Q: The target is large ribosomal subunit protein uL29 from a Chloroflexota bacterium: MKPAEIRALNDQQISALIDELREEWRHLRFEHAVGRLSKTARIGEIKRDIARLKTIQTERVMSEQIAAALAAEQASVNERGAR

The starting minibinder is: FEERLRRALDLARSLSPTIANIVSRNFSDKEAEFRRILEEDADEEDQEEVEAALEELLEDLAYRFYRILEVAKAEQDAANQ

Folding the sequences together gives this model.
Amino acid sequence: MKPAEIRALNDQQISALIDELREEWRHLRFEHAVGRLSKTARIGEIKRDIARLKTIQTERVMSEQIAAALAAEQASVNERGAR
Amino acid sequence: FEERLRRALDLARSLSPTIANIVSRNFSDKEAEFRRILEEDADEEDQEEVEAALEELLEDLAYRFYRILEVAKAEQDAANQ
């Protein structure tokens, strides 16, 4: 899945996609463990897709944390100026 | 990715020590999470692919962090003018 397509999704949709990928991974893991799959590139693709989705979630979380930190710094300055 | 992370942390410190801590913690937490994801069910024969994938993902993560900090710095500079 392309990064641009991921950026169009809201956080709820991203979480749903991660859940779907984890379910598919669980299925493939079982098939590998019972010997029906010797090696699959699909598990590697799933791992990468989950990581990319989590990267986008982290960008959003960190952007909020940075904004909050800057707002808190400005509020401290305002308190000094108010009194 | 180490070089990109270093530049991101330098930029974060220029904004504030609090922001530098936020960046460092988020990156460290995500690195550990990505390694766990990639290494789950990985055999010895998969280790080369695991390390290559981790490097690529961390390179992208550091780039994304740097862009966020770049925007934040520009907004701070504009507000100070």

Where do they meet?

A: Binder helices 2 and 3 lie along a helical target surface, running from W25, R29 and K47 past T55 and M62 to I66 and L70. All structures and binding outcomes here are computational predictions, with nothing measured. Replacements are in the binder, and each design is compared with the baseline, the best so far.

Q: Take I to Y at position 22, F to Y at 34 and I to R at 68. The old residues touch target Q65, A51 and E59/M62, respectively. Weaker or stronger?

A: Weaker, by prediction. Y22 adds target M62, Y34 hydrogen-bonds to target T55, and R68 bonds with target E59 and S63. But binder N26 and F65 lose contacts, perhaps outweighing those gains. The start remains the baseline.

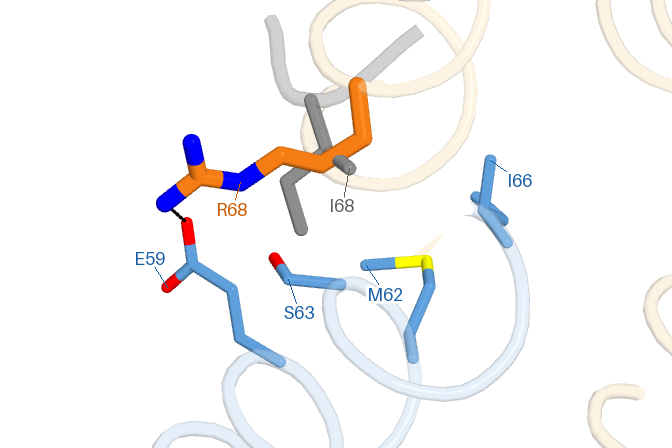
I to R at position 68 beside target E59, M62, S63 and I66, with the old side chain gray, the new orange and the target blue. Each close-up shows one of several predicted models, with close polar atoms joined by dashes; the text goes by what most predictions agree on, which may be fewer bonds.

Q: S to G at position 16, I to Y at 19 and N to H at 26: good idea or bad? S16 grazes target E73, I19 meets target I66 and L70, and N26 touches target M62 and Q65.

A: Good idea; predicted affinity rises, and this becomes the baseline. G16 makes no stable contact. Y19 adds target A69 and hydrogen bonds to E73 and the L70 backbone, while H26 adds target T58 and V61. Broader coverage probably helps, though no replacement is isolated.

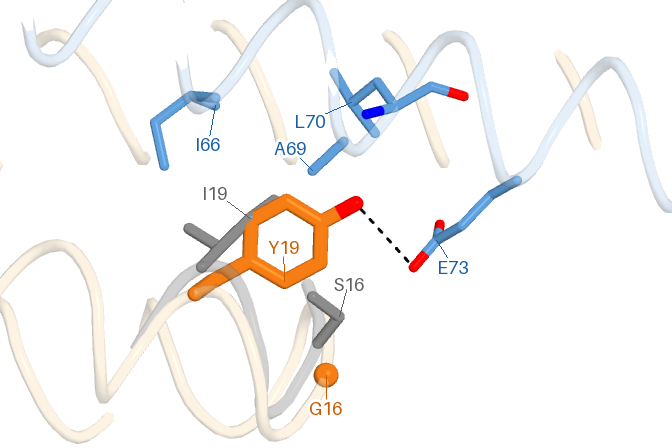
I to Y at position 19 and S to G at 16, near target I66, A69, L70 and E73.

Q: What's the likely effect of L to D at position 38, A to Y at 42 and Q to V at 76? L38's backbone bonds to target K47, which A42 grazes; Q76 touches target L70 and E73.

A: Likely a loss in binding. Contacts at 38 and 42 persist, but V76 only brushes target L70, and binder V23, F34 and I37 lose some packing, which may explain it.

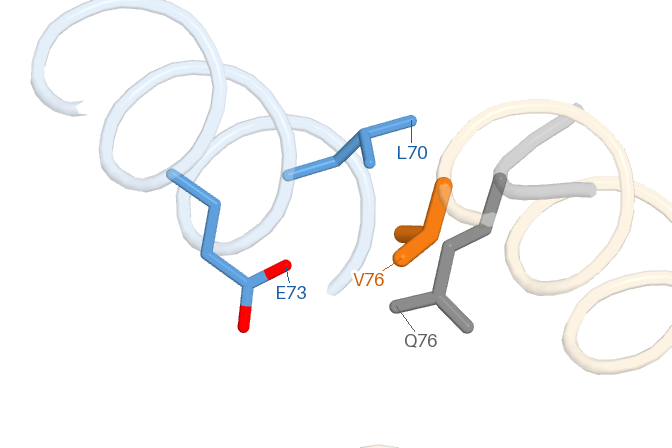
Q to V at position 76, near target L70 and E73.

Q: How's binding affected by F to P at position 1, which has no stable target contact?

A: Very positively, in the prediction, making this the baseline. P1 has no stable contact either. Binder D41 gains packing against target R29, but the contacts don't explain so large a gain.

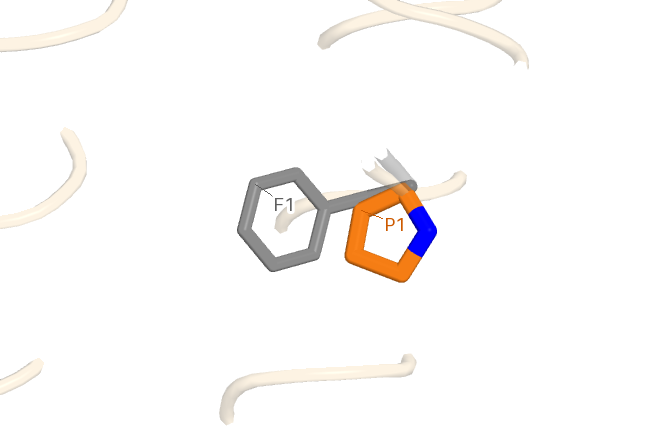
F to P at position 1, with no target residue near enough to draw.

Q: Weaker or stronger with E to Y at position 49, which grazes target R48?

A: Neither, as modelled, so E49 stays. Y49 packs against and hydrogen-bonds to target G44 and R48, showing that extra contacts needn't bring a gain.

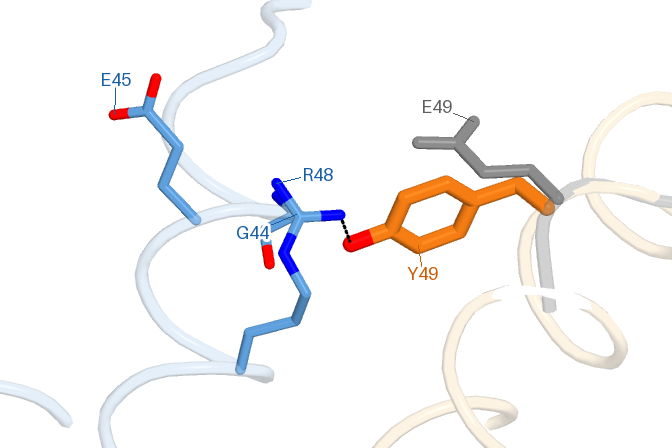
E to Y at position 49, near target G44, E45 and R48.

Q: Y to D at position 19, I to V at 22 and L to A at 61: good idea or bad? Y19 spans target I66 to E73, I22 touches target M62, Q65 and I66, and L61 meets target T55.

A: Bad idea; predicted binding drops sharply. D19 keeps only target I66, V22 loses target M62, and A61 hardly reaches target T55. All three shrink, probably stripping away useful packing.

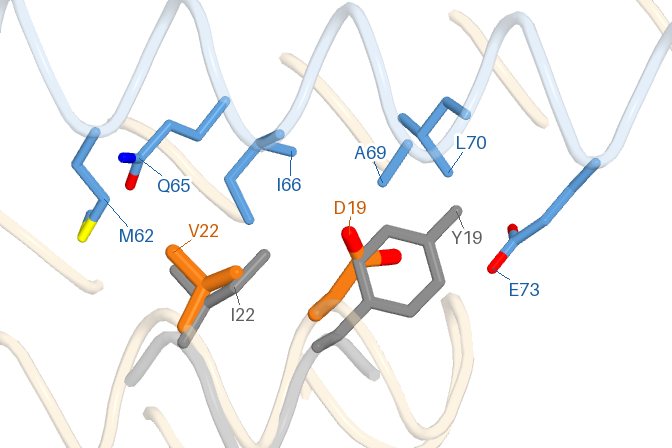
Y to D at position 19 and I to V at 22, near target M62, Q65, I66, A69, L70 and E73.

Q: What's the likely effect of E to A at position 33, E to D at 56 and F to R at 65? E33 salt-bridges target K54, E56 grazes target R52, and F65 covers target T58 and M62.

A: Likely a large loss, with no reliable bound structure. Removing a salt bridge and putting charge into a nonpolar contact are both plausible causes.

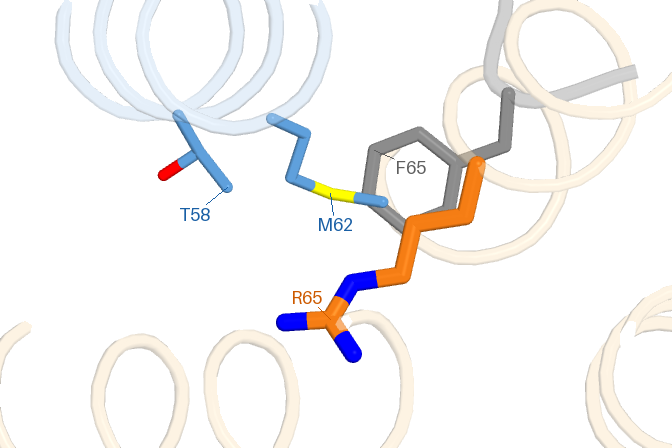
F to R at position 65, near target T58 and M62.

Q: How's binding affected by K to Y at position 30, E to L at 49 and L to P at 61? The old residues touch target T58, R48 (lightly) and T55, respectively.

A: Very negatively, by prediction, and the binder's placement is uncertain. Proline lacks the backbone hydrogen a helix needs, so P61 may disrupt helix 3.

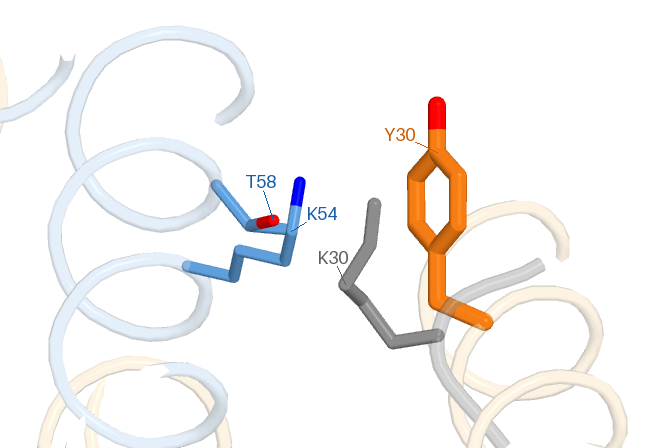
K to Y at position 30, laid onto the earlier design's pose, near target K54 and T58.

Q: Weaker or stronger with Q to H at position 76, which rests on target L70 and hydrogen-bonds to target E73?

A: Neither is predicted, so Q76 stays. H76 keeps the packing without the hydrogen bond, suggesting that bond is dispensable.

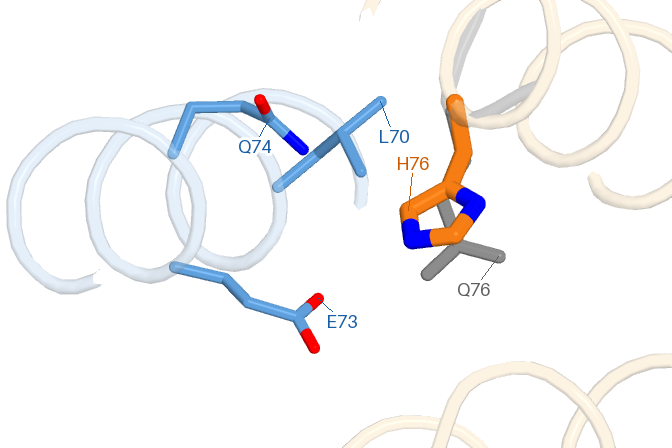
Q to H at position 76, near target L70, E73 and Q74.

Q: I to W at position 37, which sits against target W25, K47 and K54: good idea or bad?

A: Bad idea; computed binding falls steeply. W37 touches target K47 and I50 instead, and binder E40 loses its salt bridges to target R22 and R29. The bulky ring probably displaces the neighboring loop.

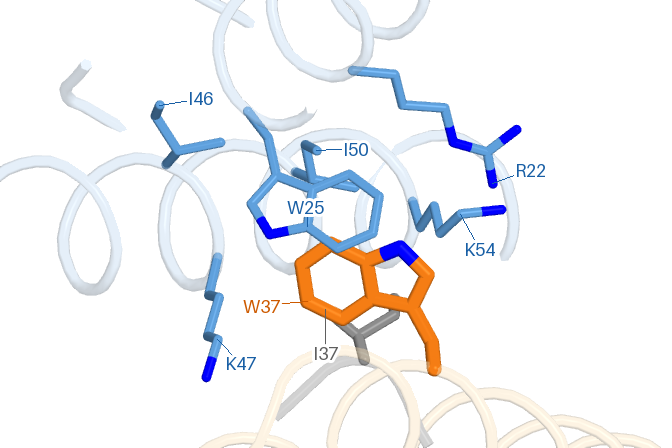
I to W at position 37, near target R22, W25, I46, K47, I50 and K54.

Q: What's the likely effect of H to N at position 26, E to P at 48 and Y to N at 63? Only H26 has stable contacts, with target T58, V61, M62 and Q65.

A: Likely no real change in binding, so the baseline stands. N26 keeps just the hydrogen bond to target Q65, and P48 and N63 still lack stable contacts. Histidine's extra packing seems optional.

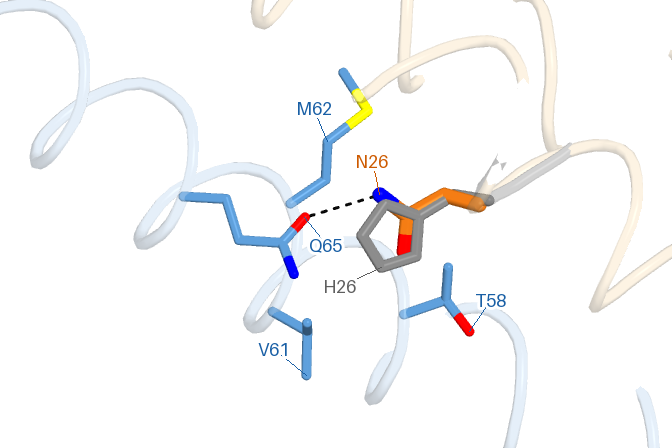
H to N at position 26, near target T58, V61, M62 and Q65.

Q: How's binding affected by I to Q at position 37, R to N at 64 and A to F at 72? I37 meets target W25, K47 and K54, R64 pairs with target E59 near R7, and A72 grazes target I66 and L70.

A: Very negatively, as computed, with no dependable arrangement of the complex. Lost nonpolar packing, a lost salt bridge or crowding at 72 could each contribute.

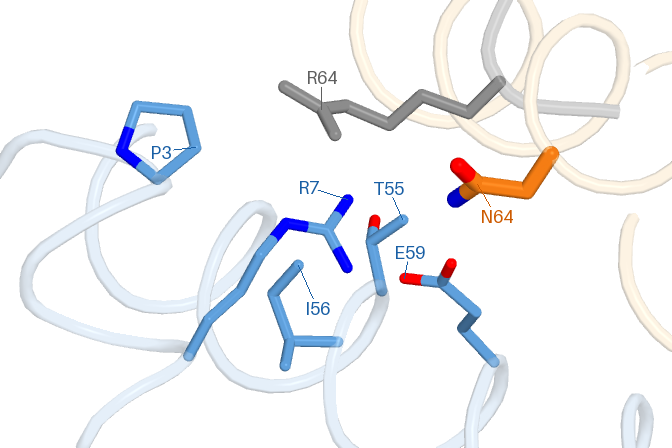
R to N at position 64, near target P3, R7, T55, I56 and E59.

Q: Weaker or stronger with L to V at position 15, which grazes target L70 and E73?

A: Neither, by prediction; L15 stays. V15 still brushes target L70, and a few nearby contacts disappear. This position is probably peripheral.

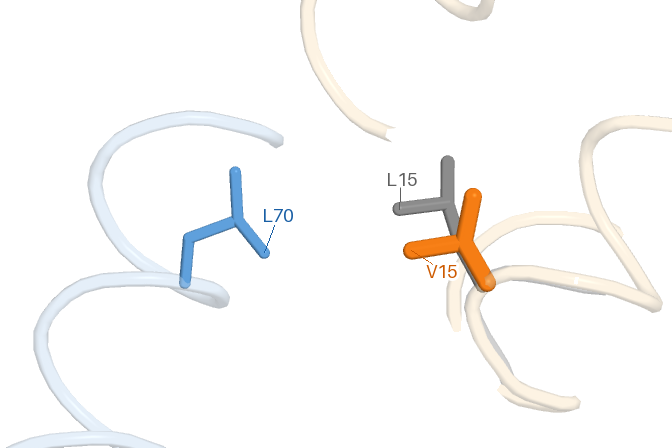
L to V at position 15, near target L70.

Q: E to L at position 33, F to M at 34 and A to K at 72: good idea or bad? E33 pairs with target K54, F34 covers target A51 and T55, and A72 grazes target I66 and L70.

A: Bad idea; predicted binding drops sharply, and no trustworthy complex emerges. Losing the acid and the ring may matter, as may placing lysine beside nonpolar residues.

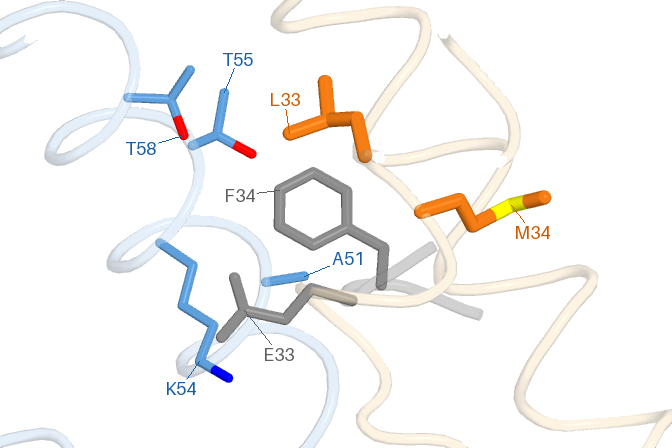
F to M at position 34 and E to L at 33, near target A51, K54, T55 and T58.

Q: What's the likely effect of E to K at positions 33 and 40, with A to M at 72? E33 pairs with target K54, E40 with target R22 and R29, and A72 grazes target I66 and L70.

A: Likely a large loss, without a reliable placement. Both lysines would face positive charges, so repulsion is a reasonable inference.

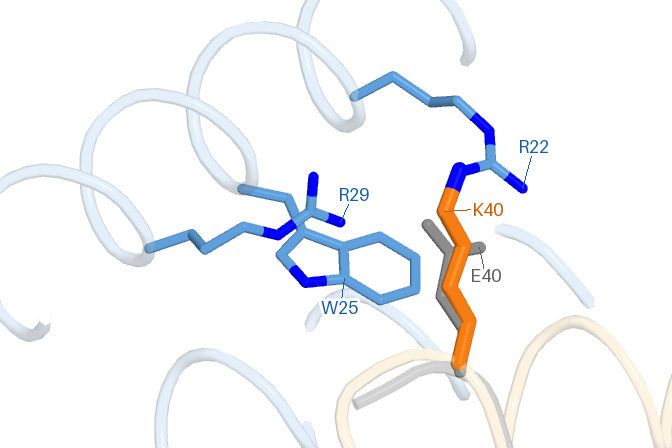
E to K at position 40, laid onto the earlier design's pose, near target R22, W25 and R29.

Q: How's binding affected by V to M at position 23, E to V at 40 and L to E at 57? V23 touches target M62, L57 target A51, and E40 target R22, W25, R29 and K47.

A: Very negatively, in the model. M23 and E57 keep those partners, and E57 adds a salt bridge to target R52. V40 retains target W25 and K47 but loses both arginine bridges, a plausible cost.

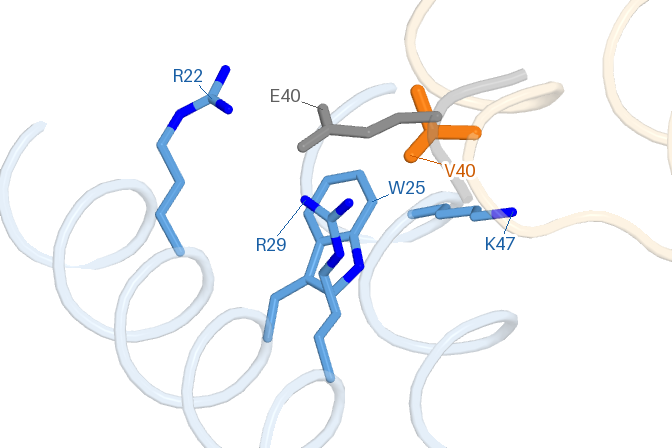
E to V at position 40, near target R22, W25, R29 and K47.

Q: Weaker or stronger with F to W at position 34, D to F at 41 and R to Q at 64? F34 covers target A51 and T55, D41 bonds with target W25 and R29, and R64 pairs with target E59.

A: Much weaker, by prediction. W34 loses target T55, while F41 and Q64 keep packing but lose their salt bridges. Binder E40 also loses its bridge to target R29. Packing apparently can't replace those pairings.

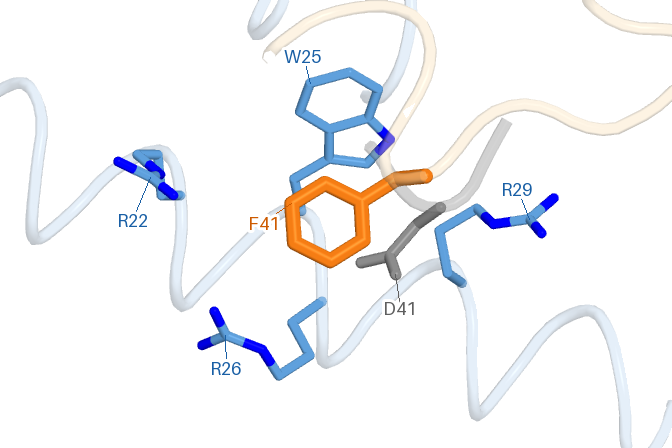
D to F at position 41, with the old binder laid onto the new pose, near target R22, W25, R26 and R29.

Q: E to N at position 40, I to P at 68 and A to D at 79: good idea or bad? E40 pairs with target R22 and R29, I68 touches target E59 and M62, and A79 grazes target Q74.

A: Bad idea; expected binding falls steeply. N40 loses both salt bridges, P68 trades target E59 for S63, and D79 still grazes target Q74. Lost charge and a distorted helix are both suspects.

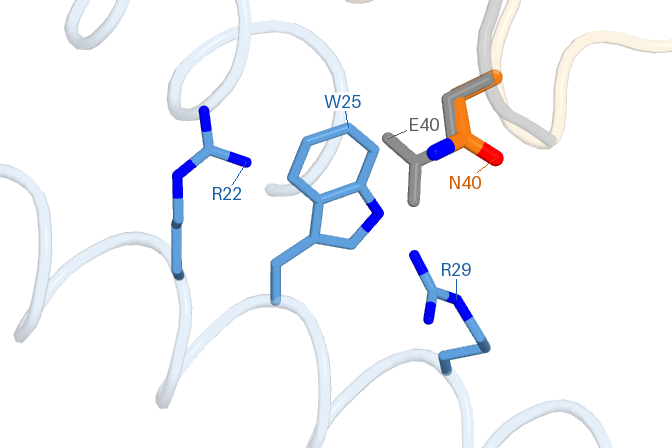
E to N at position 40, near target R22, W25 and R29.

Q: What's the likely effect of E to D at positions 33 and 56, with L to I at 61? E33 pairs with target K54, E56 grazes target R52, and L61 meets target T55.

A: Likely no real change, so the baseline stands. D33 keeps the salt bridge, D56 loses its slight contact, and I61 touches target T55 and T58. Preserving the chemistry seems sufficient here.

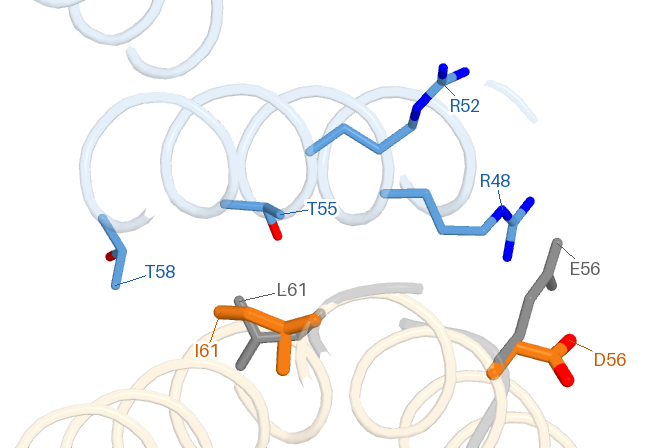
L to I at position 61 and E to D at 56, near target R48, R52, T55 and T58.

Q: Which design is best overall?

A: The one carrying F to P at position 1, S to G at 16, I to Y at 19 and N to H at 26. It has a confidently modelled interface and far better predicted binding than the start: PEERLRRALDLARSLGPTYANIVSRHFSDKEAEFRRILEEDADEEDQEEVEAALEELLEDLAYRFYRILEVAKAEQDAANQ

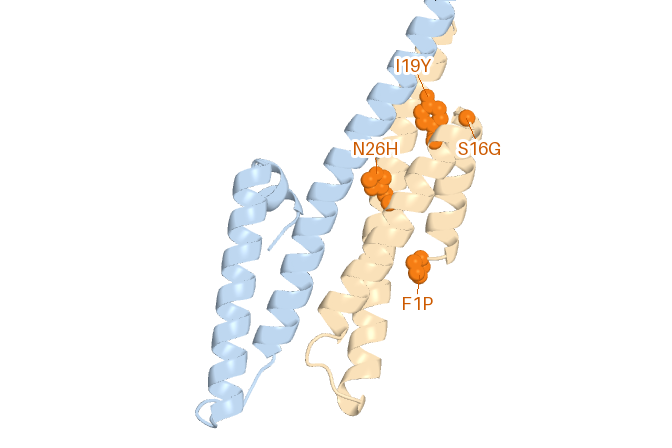
The final complex, target pale blue and binder pale orange, with side chains that differ from the start as orange spheres.

Q: What does this target want from a binder?

A: The predictions favor acids at binder positions 40 and 41, facing target R22 and R29, and at 33, facing target K54, with binder R64 opposite target E59. They favor tyrosine at 19 across target I66 to E73, and nonpolar packing from binder I22, F34, I37, F65, I68 and leucine or isoleucine at 61. Position 26 accepts histidine or asparagine bonding to target Q65. Proline at 1 is favored for unclear reasons.

They argue against tryptophan at 37, removing or reversing the paired charges, shrinking the packing residues, and proline at 61 or 68. Only the tryptophan is tested alone; the other warnings are inferred from combined replacements.